Q: What surface does this nanobody cover on its target, a DUF1266 domain-containing protein from Streptococcus?

Target: MKDIRSGEANIDDQAVYDDIVHNLIAHYQYTDVELGKIQTLKAWNYDRLVNLLRYAYVAKYISEQEMWTAIDQAIVGAKRHYHNWRQYFAAVLLGRSLGWGGDFESNRIVAMKLLNNPNSIYKQYPF

Starting nanobody: DVQLQASGGGSVQAGGSLRLSCVASQNFYNAKIWGWYRQVPGSQRERVALILEFVIFYAGSVEGRFTISRDNAKNSIYLQMNNLKPEDSAVYYCRAYYRRDYWGQGTQVTVSS

The two are predicted to dock like this:
């Protein structure tokens, strides 16, 4: 049985979260107010699903029509939790950091792909 | 190396039900794509059901009658087949993907009129 130390598990999670928040502000022009409006990190789950659907099409498990239909539905679902793409992408990075346990360098590469990629699949979907 | 073991086939009258199981021989936690396929002699193997995380795809001919599910704790997927028809008779294969495809041996389903 694992002992849960008072505050330390929350402090470790908070430190990772705060580090990502700090870097979003410092490098991607987010504000504390903007990030404070994020109510859920489910964006990470949606982004993983979108990428898995793309892979499943390339690997021929599903048709192109099946992929786009499923991606459309995933995007509709994601938009119910967020106000704009900036909020969604920040939530992806925060969720990935806490769920994956990755370091900041790994998350910086993913952030660049989400925020600065002109070929992002999300560009087909206005918010 | 991972092996998939499919079971639960058998003979049933039309309108009946069967439940297929597919168990992986070892932990397969990172496999995100699982499915059931079927084949009659002389034909190509066809996709019956596929599960990607929480998204599910069915062949049109089985939608509403078949249900795929996954139990991560048991390294298993299932196919509940209700209201079976003679055209559902086939050998059923499970499939899983992690870095490469893994296929189970088939289990025969025979539905008589």
């Amino acid at each position: 049985m694992k002992d849960i130390r008072s505050g330390e598990a929350n402090i470790d999670d908070q430190a990772v979260y705060d580090d990502i928040v700090h870097n979003l502000i410092a490098h991607y022009q987010y504000t504390d107010v903007e990030l404070g409006k994020i109510q859920t990190l489910k964006a990470w789950n949606y982004d993983r699903l979108v990428n898995l659907l793309r892979y499943a099409y390339v690997a021929k498990y599903i048709s192109e029509q099946e992929m786009w239909t499923a991606i459309d539905q995933a995007i509709v679902g994601a938009k119910r939790h967020y106000h704009n793409w900036r909020q969604y992408f920040a939530a992806v990075l925060l969720g990935r950091s806490l769920g994956w346990g990755g370091d900041f360098e790994s998350n910086r590469i993913v952030a660049m792909k989400l925020l600065n990629n002109p070929n992002s699949i999300y560009k087909q979907y206005p918010f | 190396d991972v092996q998939l073991q499919a079971s639960g086939g058998g003979s049933v009258q039309a309108g009946g039900s069967l439940r297929l199981s597919c168990v992986a021989s070892q932990n397969f936690y990172n496999a995100k794509i699982w499915g059931w396929y079927r084949q009659v002699p002389g034909s190509q193997r066809e996709r019956v059901a596929l599960i990607l995380e929480f998204v599910i795809f069915y062949a049109g001919s089985v939608e509403g009658r078949f249900t795929i599910s996954r139990d991560n704790a048991k390294n298993s997927i299932y196919l509940q087949m209700n209201n079976l028809k003679p055209e559902d008779s086939a050998v059923y294969y499970c499939r899983a993907y992690y870095r490469r495809d893994y296929w189970g041996q088939g289990t025969q389903v025979t539905v008589s009129s």

A: It covers a largely helical patch. The target offers L49, L52, L53, Y55 and A56 on a helix and Y61 and I62 on a loop, flanked by the charged R48 and E66. Numbering runs sequentially along each chain, with no antibody scheme. All structures and binding effects here are computed, and none has been tested experimentally.

Q: The first mutant combines F57T and R95I. The binder's F57, in CDR2, packs against the target's L53, I62 and E66, and its R95, in CDR3, rests on target Y61. What happens?

A: Predicted binding is about unchanged, so the starting design remains the running best. Both new residues only graze the target, and the binder's I33 and L52 lose some packing too. The contacts don't explain why this costs so little.

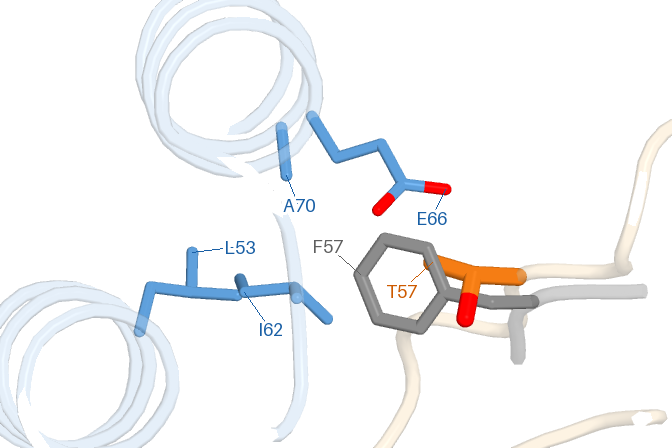
F57T beside target L53, I62, E66 and A70, with the old side chain gray, the new one orange and target residues blue. Throughout, dashed lines are the polar contacts of just the one model drawn; only those that persist from model to model count as bonds in the text.

Q: What about F57H alone, at that same contact with target L53, I62 and E66?

A: This mutant is predicted to bind far more weakly, and has no reliable pose. Histidine keeps a ring, but its polar nitrogens may sit poorly against leucine and isoleucine.

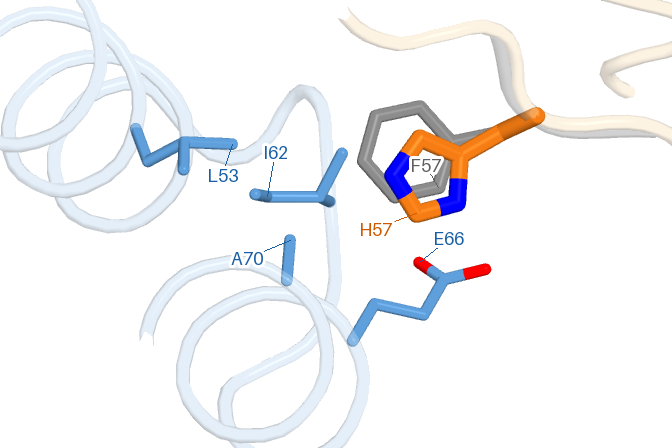
F57H laid onto the earlier pose, near target L53, I62, E66 and A70.

Q: The binder's L52, in CDR2, touches target L52, L53 and A56, while D101, in CDR3, hydrogen-bonds to target Y61. How does L52I with D101W fare?

A: The prediction is much weaker binding, with no dependable placement. Tryptophan is bulky and cannot accept a hydrogen bond as aspartate does, which could matter, but this pair doesn't separate the edits.

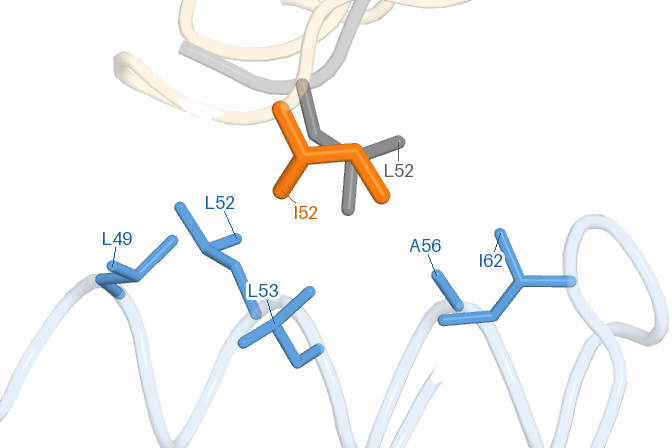
L52I among target L49, L52, L53, A56 and I62.

Q: And L52N with Y97F? The binder's L52 lies on that same patch, and Y97, in CDR3, packs against target Y55 and Y61 and hydrogen-bonds to Y55.

A: Together they are predicted to weaken binding greatly, leaving the pose uncertain. Asparagine brings a polar amide to a greasy surface, and phenylalanine lacks the bonding hydroxyl. Either could be responsible.

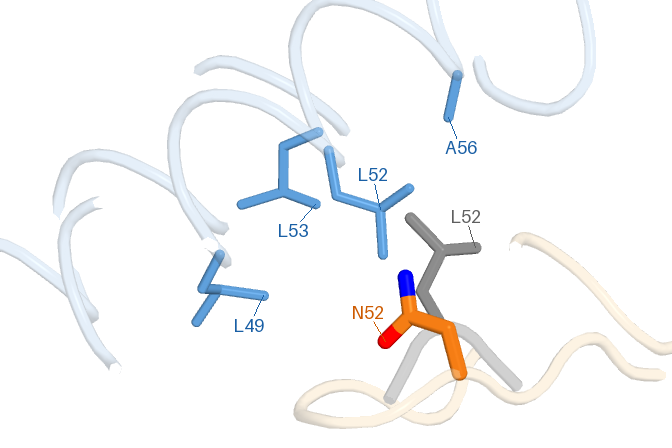
L52N laid onto the earlier pose, near target L49, L52, L53 and A56.

Q: What does F57K do, replacing the ring that lies against target L53, I62 and E66?

A: It is predicted to bind far more weakly, and no convincing complex emerges. Lysine might seem a partner for E66, but it probably brings charge too close to the hydrophobic residues alongside.

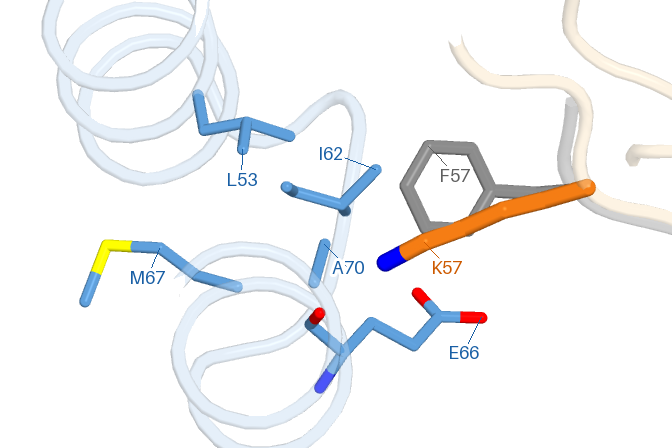
F57K laid onto the earlier pose, near target L53, I62, E66, M67 and A70.

Q: Take K32D with L52I. The binder's K32, in CDR1, touches target L52 and sits near the like-charged R48. The binder's L52 meets target L52, L53 and A56.

A: This mutant is predicted to bind far more tightly and becomes the running best. D32 forms a salt bridge with target R48 and still touches L52, while I52 packs against target L52, L53 and I62. The binder's E53 gains target L49 and its F54 gains N45 and Y46, though I33 and E53 lose target L52. Turning repulsion into attraction is a plausible cause, but neither edit is isolated. The earlier L52I result now points toward D101W as the problem there.

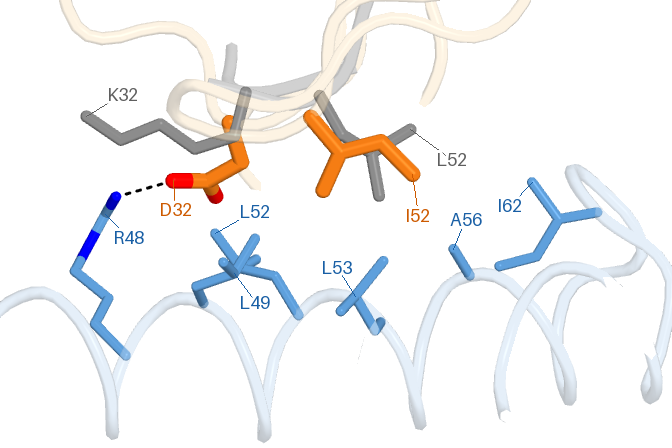
K32D and L52I with target R48, L49, L52, L53, A56 and I62.

Q: On this background, the binder's F57 touches target A70 as well as L53, I62 and E66, and D101 still bonds to target Y61. What comes of F57R with D101R?

A: Much weaker binding is predicted, without a trustworthy pose. R57 may share lysine's difficulty, and R101 reverses a charge and removes a hydrogen-bond acceptor.

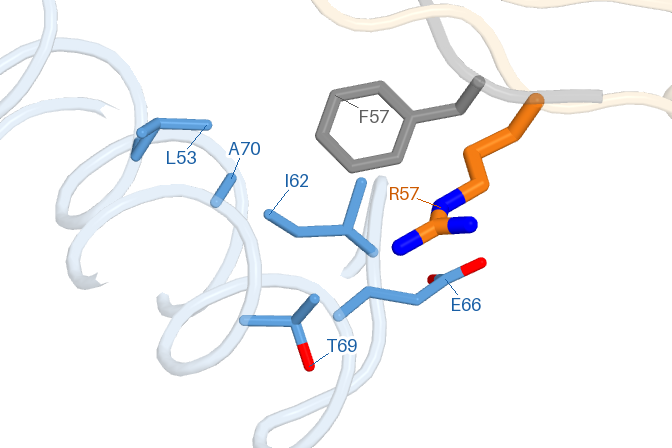
F57R near target L53, I62, E66, T69 and A70.

Q: How about I52W with Y97F? The binder's I52 contacts target L52, L53 and I62, and its Y97 now just packs against target Y55.

A: The pair is predicted to bind far more weakly, and its position is unresolved. Tryptophan may be too large for the space. Y97F also appears in an earlier weakened mutant, though never alone, so its share is unknown.

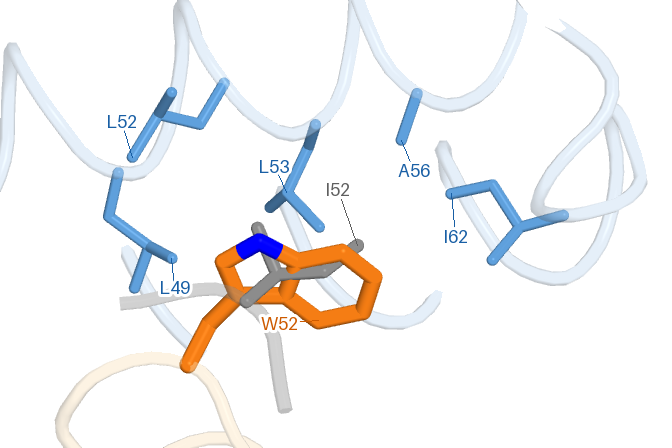
I52W among target L49, L52, L53, A56 and I62.

Q: Suppose I52V joins F54I, both in CDR2. The binder's I52 lies on target L52, L53 and I62, and F54 on target N45, Y46 and L49.

A: Predicted binding stays roughly level, and the running best stands. V52 keeps target L52 and L53 but loses I62, I54 only brushes L49, and the binder's I33 picks up target A56. Smaller hydrophobic residues seem tolerable here, perhaps helped by that new contact.

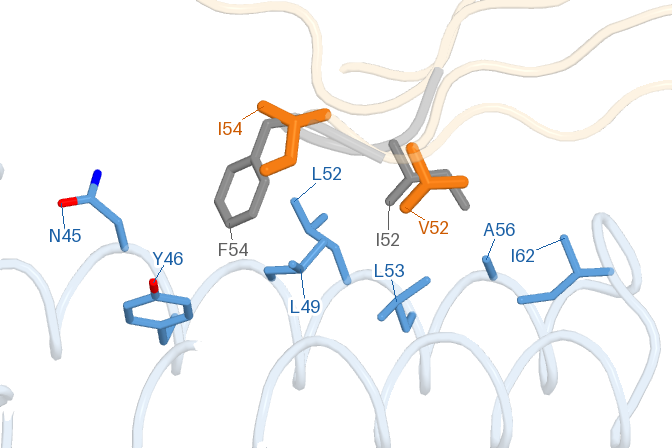
I52V and F54I with target N45, Y46, L49, L52, L53, A56 and I62.

Q: The binder's N30, in CDR1, makes only glancing contact with target R48. What does N30H change?

A: It makes no real difference to predicted binding and is not kept. H30 makes a backbone hydrogen bond with R48 and packs against target W100. These contacts may be too peripheral to add much.

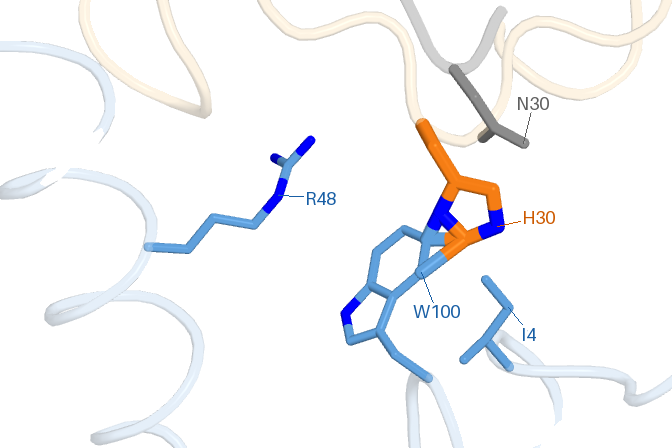
N30H near target I4, R48 and W100.

Q: Consider L50K with F57I. The binder's L50, in CDR2, leans on target Y61, and F57 spans target L53, I62, E66 and A70.

A: Binding is predicted to be far weaker, with no settled pose. Lysine may bury a charge beside Y61, while isoleucine covers less surface than the ring. Either edit could contribute.

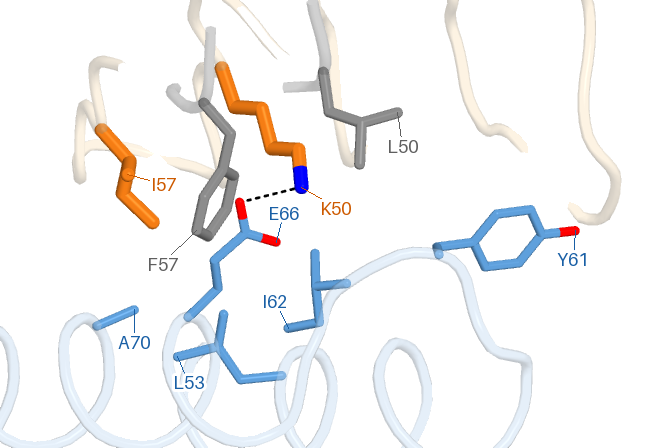
L50K and F57I with target L53, Y61, I62, E66 and A70.

Q: What if D32Y accompanies F57K? The binder's D32 pairs with target R48 and touches L52, and F57 has the contacts just described.

A: This mutant is predicted to bind much more weakly and cannot be placed with confidence. Tyrosine cannot form the salt bridge, but F57K is already very costly on its own, so this says little about position 32.

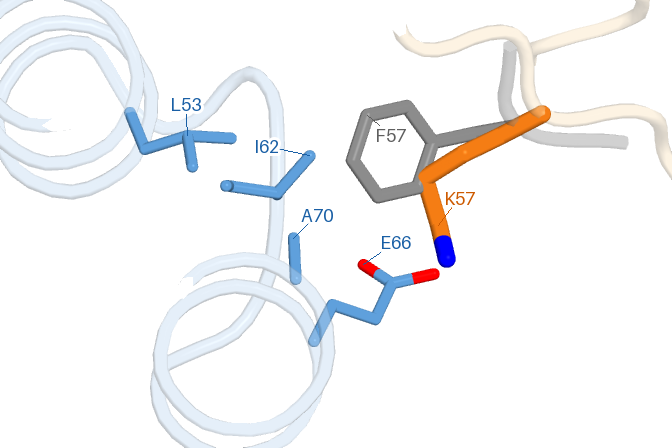
F57K beside target L53, I62, E66 and A70.

Q: And L50P with I52R, where the binder's L50 meets target Y61 and its I52 meets target L52, L53 and I62?

A: The models predict far weaker binding and give no reliable arrangement. Proline could distort the binder's strand, and arginine would push a charge into a hydrophobic patch.

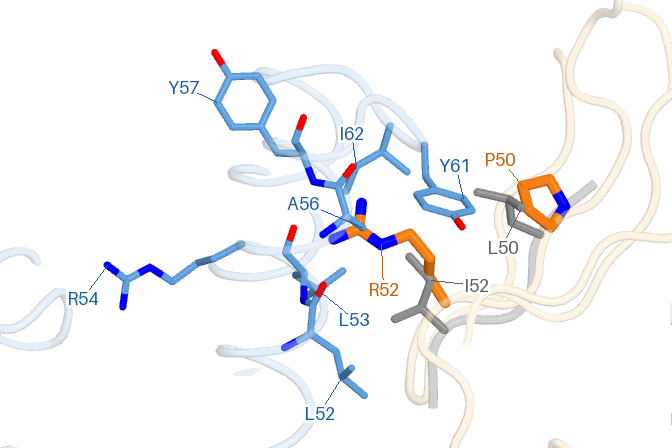
L50P and I52R laid onto the earlier pose, near target L52, L53, A56, Y61 and I62.

Q: How does F57N alone do, in place of the ring on target L53, I62, E66 and A70?

A: It is predicted to bind more weakly, though the drop is less severe than with histidine or lysine. N57 hydrogen-bonds to E66 but gives up the packing, and the bond apparently does not repay that loss.

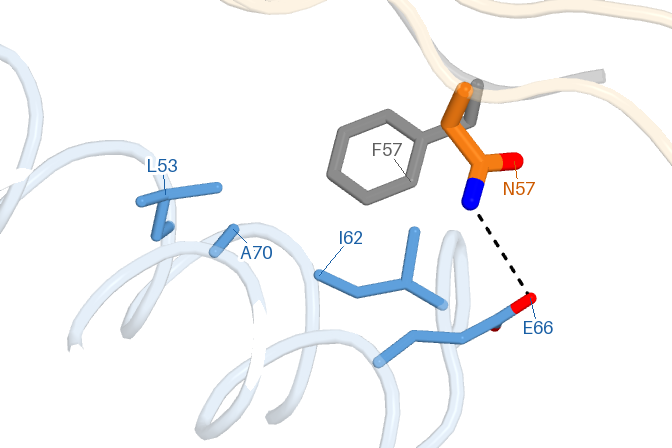
F57N near target L53, I62, E66 and A70.

Q: What about I52L with F57Y? The binder's I52 and F57 share target L53 and I62, with I52 also on target L52, and F57 on E66 and A70.

A: Weaker binding is the prediction. The restored leucine keeps target L52 and L53 but loses I62. Y57 packs against I62 and E66 and bonds to the E66 backbone, yet leaves target L53 and A70. The binder's E53 regains target L52. Lost packing at either edited position might outweigh these gains.

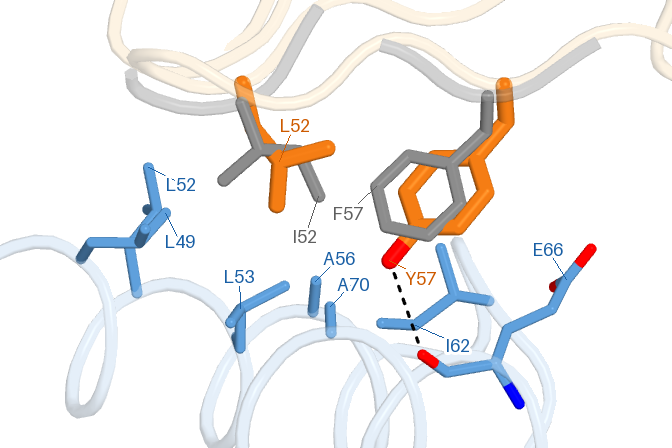
I52L and F57Y with target L49, L52, L53, A56, I62, E66 and A70.

Q: The binder's E53, in CDR2, forms a salt bridge with target R48 and packs against R48 and L49. What is the effect of E53L?

A: This mutant is predicted to bind more tightly, making it the running best. The new leucine loses the salt bridge but packs against target R48, L49 and L52. It probably suits the neighboring leucines and arginine's hydrocarbon stem better, while the binder's D32 can still pair with the charge.

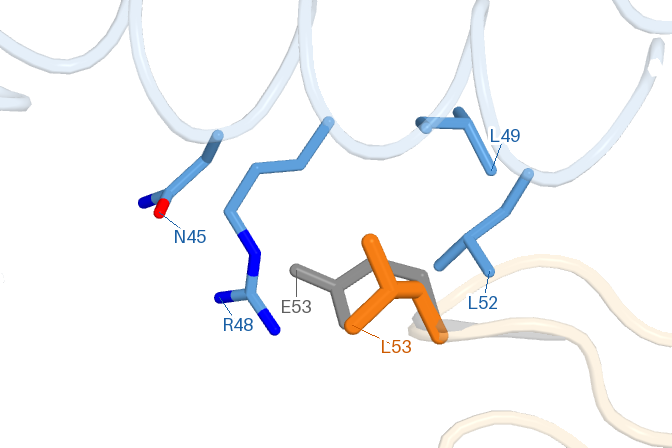
E53L with target N45, R48, L49 and L52.

Q: And L50H, changing the binder's leucine that rests on target Y61?

A: That edit alone is predicted to weaken binding sharply. H50 scarcely reaches target Y61 and I62, suggesting that leucine's close, nonpolar fit matters. This agrees with the mutants carrying lysine or proline here.

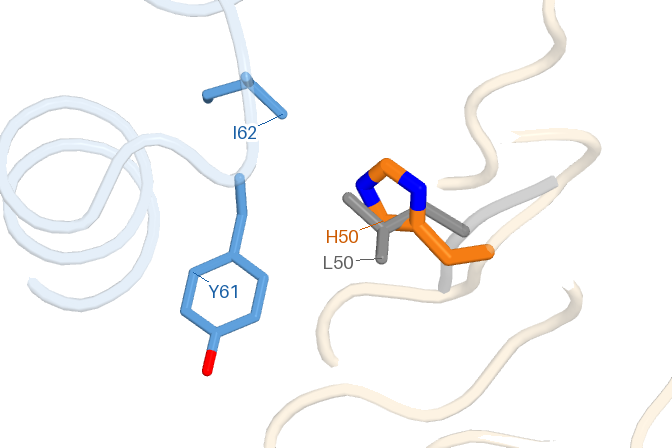
L50H beside target Y61 and I62.

Q: How does F54W with Y97D fare? The binder's F54 covers target N45, Y46 and L49, and its Y97 lies against target Y55.

A: The pair is predicted to bind more tightly and becomes the running best. W54 covers the same residues with a larger ring, while D97 packs against and hydrogen-bonds to both target Y55 and Y61. Broader packing, the new bonds or both could account for the gain.

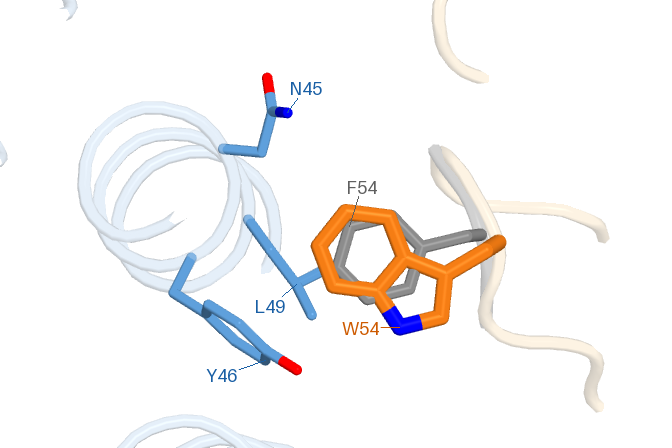
F54W against target N45, Y46 and L49.

Q: Which design is best overall?

A: That last mutant, which carries K32D, L52I, E53L, F54W and Y97D. It is predicted to bind far more tightly than the start, and its interface is modeled with confidence.

Final nanobody: DVQLQASGGGSVQAGGSLRLSCVASQNFYNADIWGWYRQVPGSQRERVALIILWVIFYAGSVEGRFTISRDNAKNSIYLQMNNLKPEDSAVYYCRADYRRDYWGQGTQVTVSS

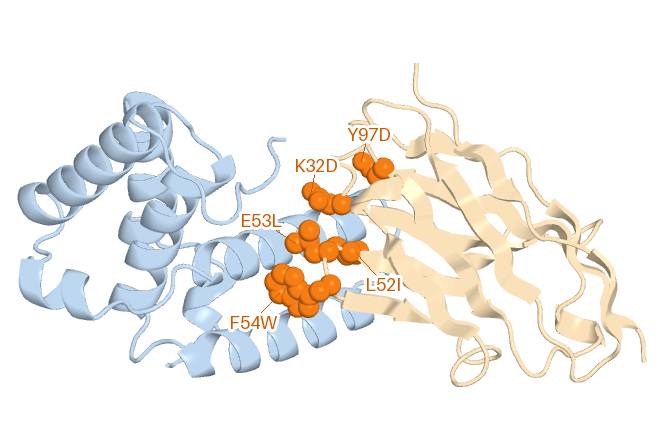
The final complex, with the target pale blue, the binder pale orange and the side chains that differ from the start as orange spheres.

Q: What does this target want from a binder?

A: The predictions favor a hydrophobic center with polar partners around it. The binder's I52, L53, W54, V55 and F57 cover the target's leucine-rich helix and nearby I62. Position 52 suits a modest aliphatic side chain, 53 prefers leucine to glutamate, and 54 accommodates a large ring. At 57, no replacement improves on phenylalanine, although threonine is tolerated alongside R95I.

The target's Y61 is held by the binder's I33, L50 and R95, with leucine favored at 50. Around this core, the favored design has aspartate at 32 facing target R48, aspartate at 97 bonding to target Y55 and Y61, and the unedited framework R47 engaging target E66 and the Y61 backbone. Both aspartates arrive with other edits, so their individual value is inferred.

The predictions argue against histidine at binder positions 50 and 57, and lysine or asparagine at 57. Paired edits also suggest avoiding positive charge near target R48, charge or proline at 50, polar or very large residues at 52, and tryptophan or arginine at 101.